The target, a tail fiber assembly protein from Pseudomonas: MKFYGNPEQPTAIYSYEADGSADWVIPKSYVLLDEAGYNAIRAIQAAENALTPEQLIAAALADRDNLLATAALRIAPLQDAVDLDEATPEDIANLKLWKQYRIALNRLEQQTAYPTTINWPVAPN

The starting design, a minibinder of 65 residues: SKKEERKLKLEKKKREKLIKEMKEKIEAYAKDKSLSEKNKKLVIRILIKAYERRFKKVKEIILSL

In silico complex, binder last:
Amino acid sequence: MKFYGNPEQPTAIYSYEADGSADWVIPKSYVLLDEAGYNAIRAIQAAENALTPEQLIAAALADRDNLLATAALRIAPLQDAVDLDEATPEDIANLKLWKQYRIALNRLEQQTAYPTTINWPVAPN
Amino acid sequence: SKKEERKLKLEKKKREKLIKEMKEKIEAYAKDKSLSEKNKKLVIRILIKAYERRFKKVKEIILSL
């Protein structure tokens, strides 16, 4: 196959038989792509299809907020037990683990590869 | 509102970063001896159009937060 670009629609690549059997249908305004030109256009298309940092951040914050809501539901009764002097030693330990989890969730942006790669903290049981 | 002012400042900062990035890539393609002159012109136009679409996506995300 040989490949052409269209200056009027610069995002598209058009392919035709390399043996010339389809040459009569190729618009004269199309530009034949050499290997470097083809590779450059494909690299631009691949980069455009990748999520932007802003898209990655938005997705991460949505996931984090869901996990924070779960953590709040688990922390509230444990904190109530502590506040009322009714907590067992297990309640106190679990409360600490959930609070540590919540802290880690609020520090995702401090990770070295954020937002491209996120090491999600693991929820306590 | 102050929230909307912060969004506009963030959008402007991100747009300026993307424009700088685009200019650097344009210069790199312009200097690329492996590309024919016709292919350089086409590749650079494609790059500019791709960045215009990215500008719109980034703006929409920031202003919707």

The site centres on a target helix that presents Ala36, Gly37, Ala40, Ile41 and Ile44, a mostly nonpolar strip ending at Glu48. Target loops at Gly5 to Thr11 and Val31 to Asp34 border it, and Leu51 leads into another helix. The binder has two helices joined by a loop, and its second helix makes most of the starting contacts.

All structures and binding effects here are computed rather than measured, with a model scoring each interface. Each mutant is built on and compared with the current lead, initially the starting design.

What happens when binder Asn39, early in the second helix, changes to Ser?

Result: The mutant is inferior by the score and is dropped. Asn39 hydrogen bonds to the backbone of target Leu32 and Asp34 and rests against Leu33 and Gly37. Ser keeps only a bond to Asp34, probably because it is too short to span this loop.

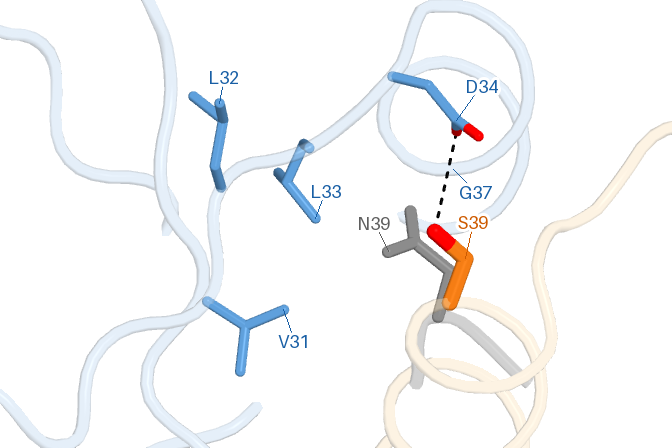
Binder Asn39 (old side chain, gray) to Ser (new, orange), with target Val31 through Asp34 and Gly37 (blue). Dashes in these pictures mark polar contacts in a single prediction; a bond that most other predictions lack is treated as absent in the text.

How does Ile61 to Phe, near the binder's C-terminus, fare?

Result: The swap is predicted to be neutral, and Ile stays. Contact moves from target Gln55 to Glu54, both polar neighbours that seem to offer an aromatic ring no advantage.

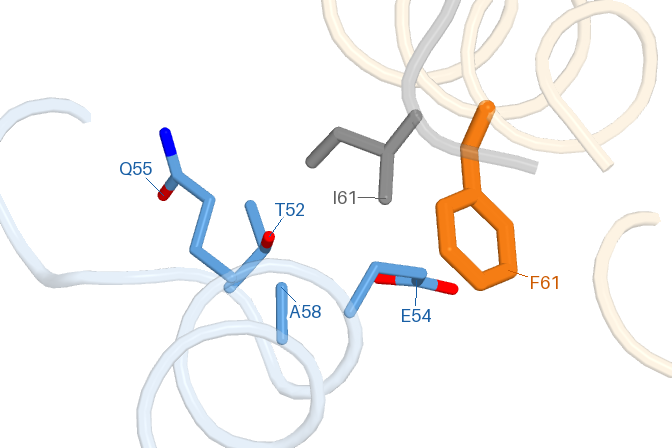
Ile61 to Phe, beside target Glu54 and Gln55.

What about Ile46 to Gln, midway along the binder's second helix?

Result: The score is about level, so the swap is not kept. Ile46 lies against target Pro10, Ile41 and Ile44. Gln touches Thr11 and Ile41 and hydrogen bonds to the backbone of Asn6 and Gln9, apparently an even trade of nonpolar contact for polar bonds.

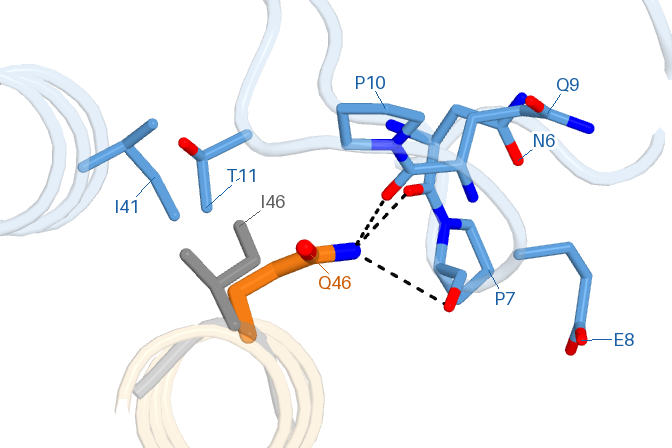
Ile46 to Gln, with target Asn6 through Thr11 and Ile41.

What comes of pairing Ser34 to Asp in the binder's loop with Ala50 to Trp in its second helix?

Result: This pair is far inferior by the score and is discarded. Binder position 34 only grazes target Asp34 and Ala36 either way, while Trp50 covers target Ile44, Ala47 and Glu48, where Ala hardly reaches. The added contact does not explain the loss. Repulsion between the two aspartates or crowding by Trp might contribute.

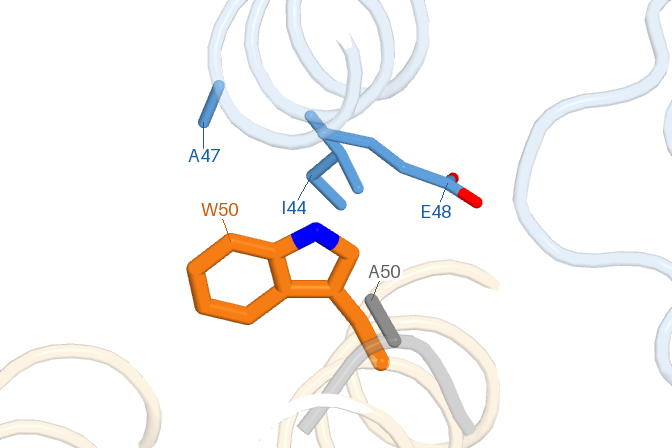
Ala50 to Trp, with target Ile44, Ala47 and Glu48.

How does the binder respond to Ser34 to Ala, Lys38 to Phe and Arg53 to Trp?

Result: Together they are predicted to be very harmful, and the current lead stands. The mutant cannot be placed reliably on the target, so its contacts are unknown. Ser34 and Lys38 are peripheral, whereas Arg53 forms a salt bridge with target Glu48 that Trp cannot make. That is a plausible cause, though not an isolated one.

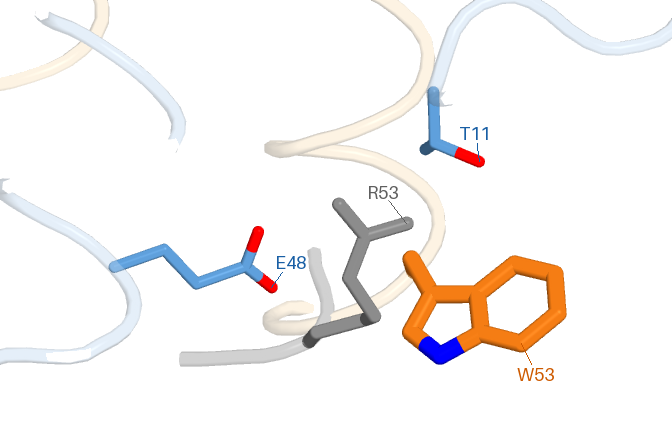
Arg53 to Trp, overlaid on the earlier pose, with target Thr11 and Glu48.

What does Arg45 to Met do in the binder's second helix?

Result: It is predicted to be harmless but is not adopted. Met settles against target Pro7, which Arg only brushes, and this small nonpolar contact seems to add little.

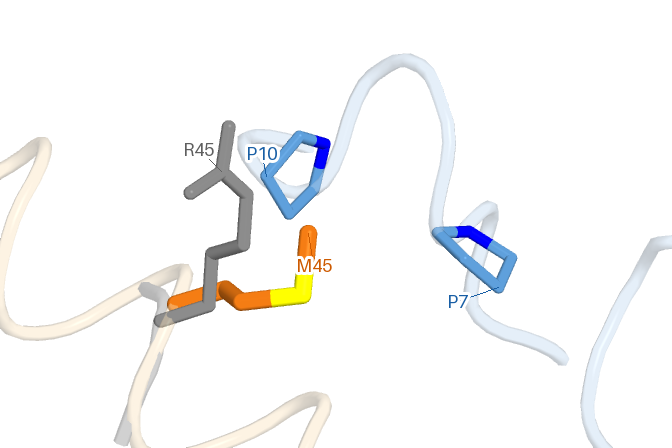
Arg45 to Met, near target Pro7 and Pro10.

What if the binder takes Asn39 to Tyr, Arg53 to Ile and Ile61 to Val?

Result: By the score this mutant is far inferior, and it is set aside. No dependable pose emerges. The swaps remove the amide that bonds to target Leu32 and Asp34 and the charge that pairs with Glu48, and they shorten the side chain at target Gln55. The earlier Ser mutant makes position 39 a suspect, but the blame may be shared.

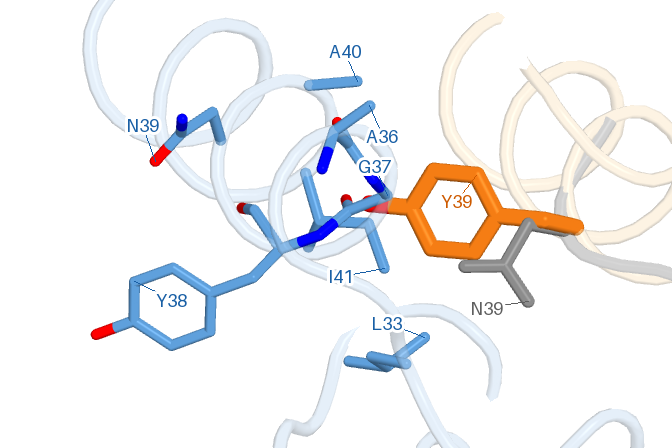
Asn39 to Tyr, overlaid on the earlier pose, with target Leu33 and Ala36 through Ile41.

How does Lys14 to Ile, in the binder's first helix, compare?

Result: It is superior by the score and becomes the current lead. Both Lys and Ile only skim target Glu54, so the benefit looks indirect. Elsewhere, binder Arg54 gains a salt bridge with target Glu54, binder Ile62 meets that same glutamate, and binder Leu10 reaches target Pro115. Binder Ile61 leaves target Gln55. Ile14 may alter how this end of the helix pair sits.

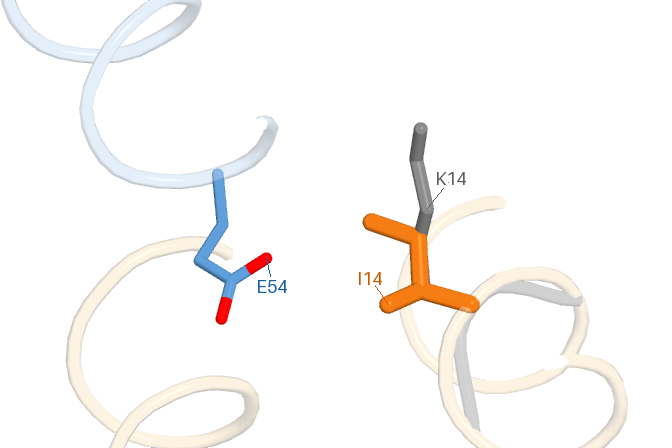
Lys14 to Ile, with the old binder overlaid on the new pose near target Glu54.

What is the effect of Lys38 to Ile, early in the binder's second helix?

Result: Predicted binding is essentially unchanged, and Lys remains. Ile makes fuller contact with target Val31 than Lys does, but this nonpolar pairing at the rim appears to matter little.

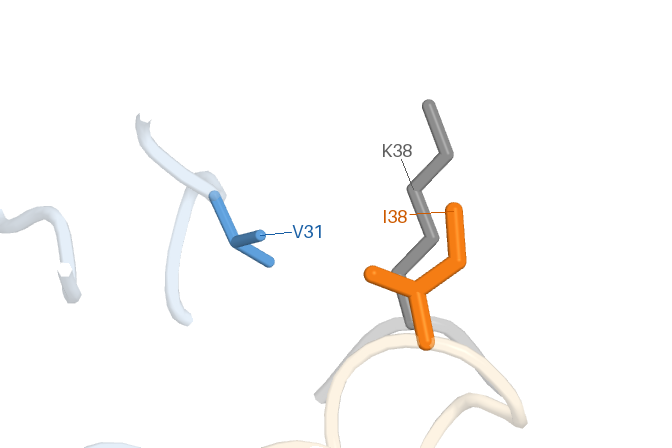
Lys38 to Ile, beside target Val31.

What follows from Val58 to Arg and Ile61 to Asn, late in that helix?

Result: The pair is predicted to be harmful and is left behind. Both original side chains lean on target Glu54. Arg58 now forms a salt bridge with it, and Asn61 hydrogen bonds to target Thr52. However, binder Arg54 loses its contacts with both partners, and binder Leu10 leaves target Pro115. The new polar links may simply displace existing ones.

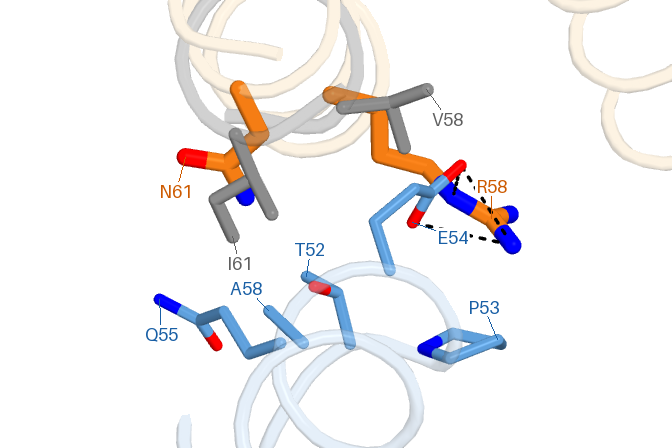
Val58 to Arg and Ile61 to Asn, with target Thr52 through Gln55.

How do Leu35 to Met in the binder's loop and Ile46 to Gly in its second helix work out?

Result: They are predicted to be helpful, and both enter the current lead. Met35 extends Leu's contact with target Ala36 to Gly37, while Gly46 gives up most of Ile's packing. Binder Ser36 gains a hydrogen bond to target Asp34, binder Asn39 presses against that aspartate, and binder Leu42 reaches target Pro10. A flexible Met or less bulk at 46 could let this region sit closer, but neither is tested alone.

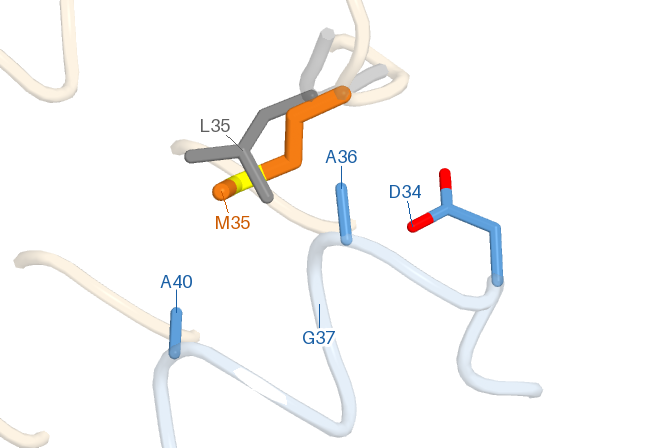
Leu35 to Met, with target Asp34, Ala36, Gly37 and Ala40.

What about Gly46 to Ala with Leu65 to Gln, at the binder's tip?

Result: The mutant scores about the same, and neither swap is kept. Ala46 touches target Pro10 and Thr11 more fully than Gly does. Gln65 loses Leu's hold on target Ile57, Ala58 and Leu61. These effects could be small or could cancel.

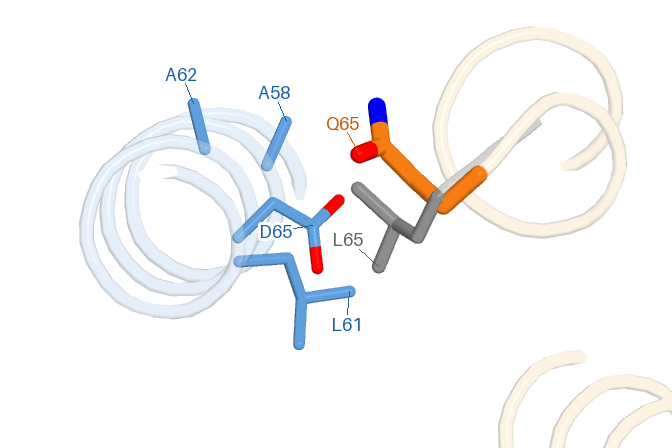
Leu65 to Gln, with the old binder overlaid near target Ala58, Leu61, Ala62 and Asp65.

Where do Arg53 to Lys, Val58 to Tyr and Ile62 to Arg, all in the second helix, leave the binder?

Result: It is inferior by the score, so the current lead holds. Lys53 preserves the salt bridge with target Glu48 but lacks Arg's hydrogen bond to Thr11. Position 58 moves from target Glu54 to Gln55, and position 62 leaves Glu54 without finding a stable partner. Arg's broad guanidinium group may serve position 53 better than Lys's amine, although any of these swaps could be responsible.

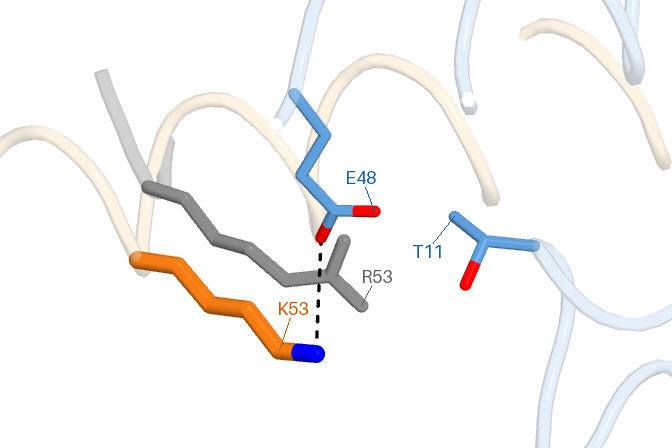
Arg53 to Lys, with target Thr11 and Glu48.

What happens with Leu42 to Tyr and Val43 to Asn, neighbours on the binder's second helix?

Result: Severe harm to binding is predicted, and both are rejected. Leu42 nestles among target Gly5, Pro7, Pro10, Val31 and Ile41, and Val43 covers target Ala40 and Ile41. The mutant has no trustworthy pose. Tyr may be too large for that niche, and Asn may be too polar for the strip beside it.

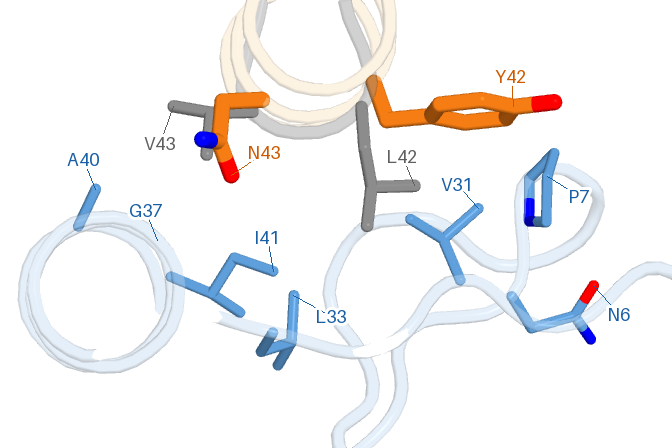
Leu42 to Tyr and Val43 to Asn, overlaid on the earlier pose, with target Pro7, Val31, Ala40 and Ile41.

How does Leu18 to Met in the binder's first helix fare alongside Leu65 to Gln?

Result: The combination is predicted to be harmless, with no gain to carry forward. Neither Leu nor Met at 18 has lasting contact with the target. Gln65 again gives up target Ile57, Ala58 and Leu61 and merely brushes Ala62.

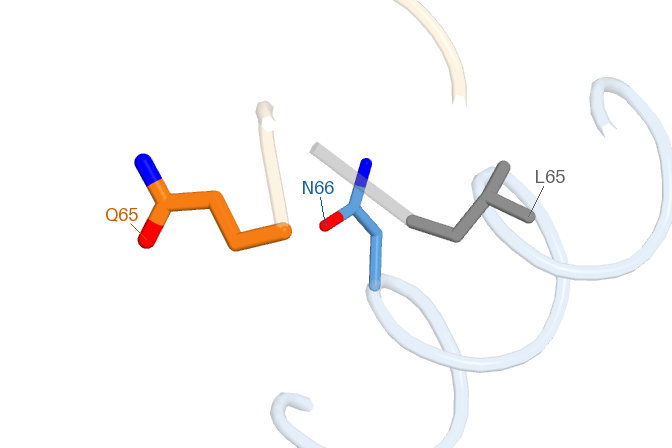
Leu65 to Gln, with the old binder overlaid near target Asn66.

And what does binder Leu65 to Gln do alone?

Result: The score hardly moves, and Leu stays in the current lead. Gln makes no persistent contact, so Leu's packing at the tip appears dispensable. This also suggests that the earlier Ala46 and Met18 are each close to neutral.

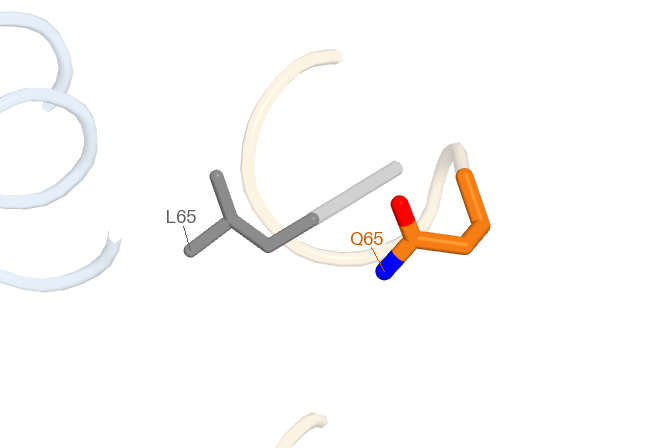
Leu65 to Gln, with the old binder overlaid on the new pose.

What comes of Val43 to Gln and Arg54 to Gln in the binder's second helix?

Result: The mutant is far inferior by the score and goes no further. It adopts a different pose. Position 43 leaves target Ala40 and Ile41 to hydrogen bond with Thr116 and the backbone of Ala113 and Tyr114. Position 54 loses target Thr52 and the Glu54 salt bridge. As with Asn43, a polar amide may suit the nonpolar strip poorly, though neither case isolates it.

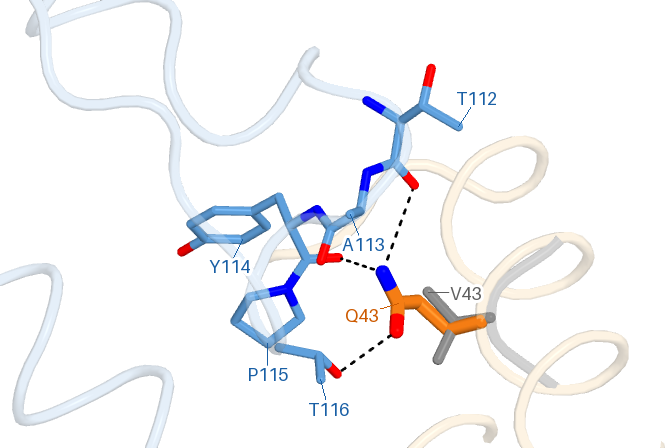
Val43 to Gln, with the old binder overlaid near target Thr112 through Thr116.

What if the binder combines Glu5 to Lys in its first helix, Arg54 to Met and Leu65 to Gln?

Result: This mutant is superior by the score, and all three swaps join the current lead. The pose shifts as position 54 trades target Thr52 and Glu54 for packing against Glu48 and Leu51. Binder Lys57 gains a hydrogen bond to the backbone of target Leu51, and binder Ile61 meets target Pro53. Lys5 and Gln65 have no regular partners, and Gln65 alone is neutral. Met's flexible, nonpolar chain is therefore a likely contributor, but a charge effect from Lys5 cannot be excluded.

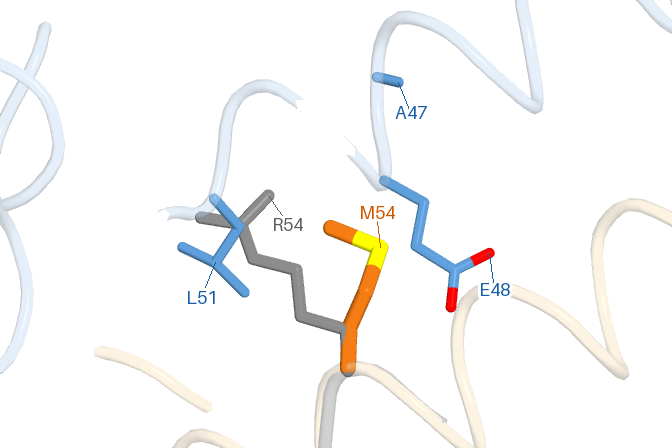
Arg54 to Met, with the old binder overlaid near target Ala47, Glu48 and Leu51.

How do Leu47 to Phe, Ile61 to Val and Ile62 to Leu, along the binder's second helix, turn out?

Result: They are predicted to be strongly harmful and are not retained. Phe47 still meets target Ile44, but the pose shifts. Val61 loses Ile's contact with target Pro53 and Leu56, while position 62 goes from grazing Leu56 to resting on Ala59. Binder Lys57 also loses its bond to target Leu51. All three swaps stay nonpolar, which suggests that size and shape matter here.

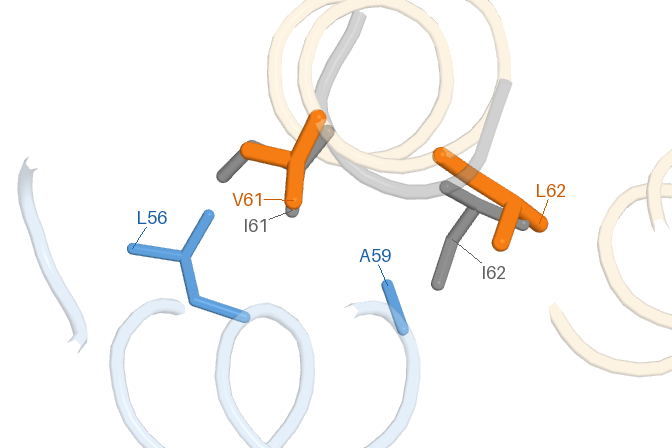
Ile61 to Val and Ile62 to Leu, with the old binder overlaid near target Leu56 and Ala59.

The best design overall carries Glu5 to Lys, Lys14 to Ile, Leu35 to Met, Ile46 to Gly, Arg54 to Met and Leu65 to Gln. It is far superior to the start by the score, and its interface is modelled with confidence.

Its sequence: SKKEKRKLKLEKKIREKLIKEMKEKIEAYAKDKSMSEKNKKLVIRGLIKAYERMFKKVKEIILSQ

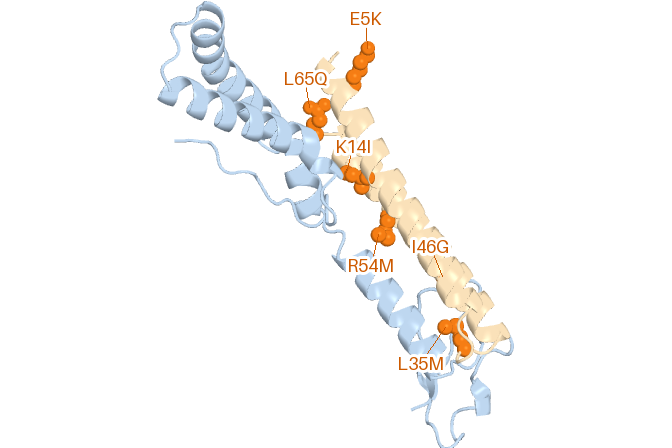
The whole final complex, with the target pale blue, the binder pale orange and side chains that differ from the start as orange spheres.

What does this target want from a binder?

The predictions favor a nonpolar helix face with polar anchors at either end. At one end, binder Asn39 bonds to the backbone of target Leu32 and Asp34, and Ser is no substitute. In the middle, moderately sized Leu42, Val43 and Leu47 cover the target's proline-bearing loop and its Ala40, Ile41 and Ile44 strip. Beyond them, binder Arg53 links target Thr11 and Glu48, and Lys57 bonds to the backbone of target Leu51.

Nonpolar side chains are also favored around this core: Ile14 at target Leu56, Met35 at Ala36 and Gly37, Met54 at Leu51, and Ile61 at Pro53 and Leu56. Of these, only Ile14 shows a predicted gain as a single swap. Binder position 46 can be small, and positions 38, 45 and 65 tolerate the swaps tried singly.

Judging largely from combined swaps, the predictions disfavor polar amides at binder position 43, aromatic bulk at 42, 47 or 50, loss of Arg53, and new polar contacts that only displace existing ones.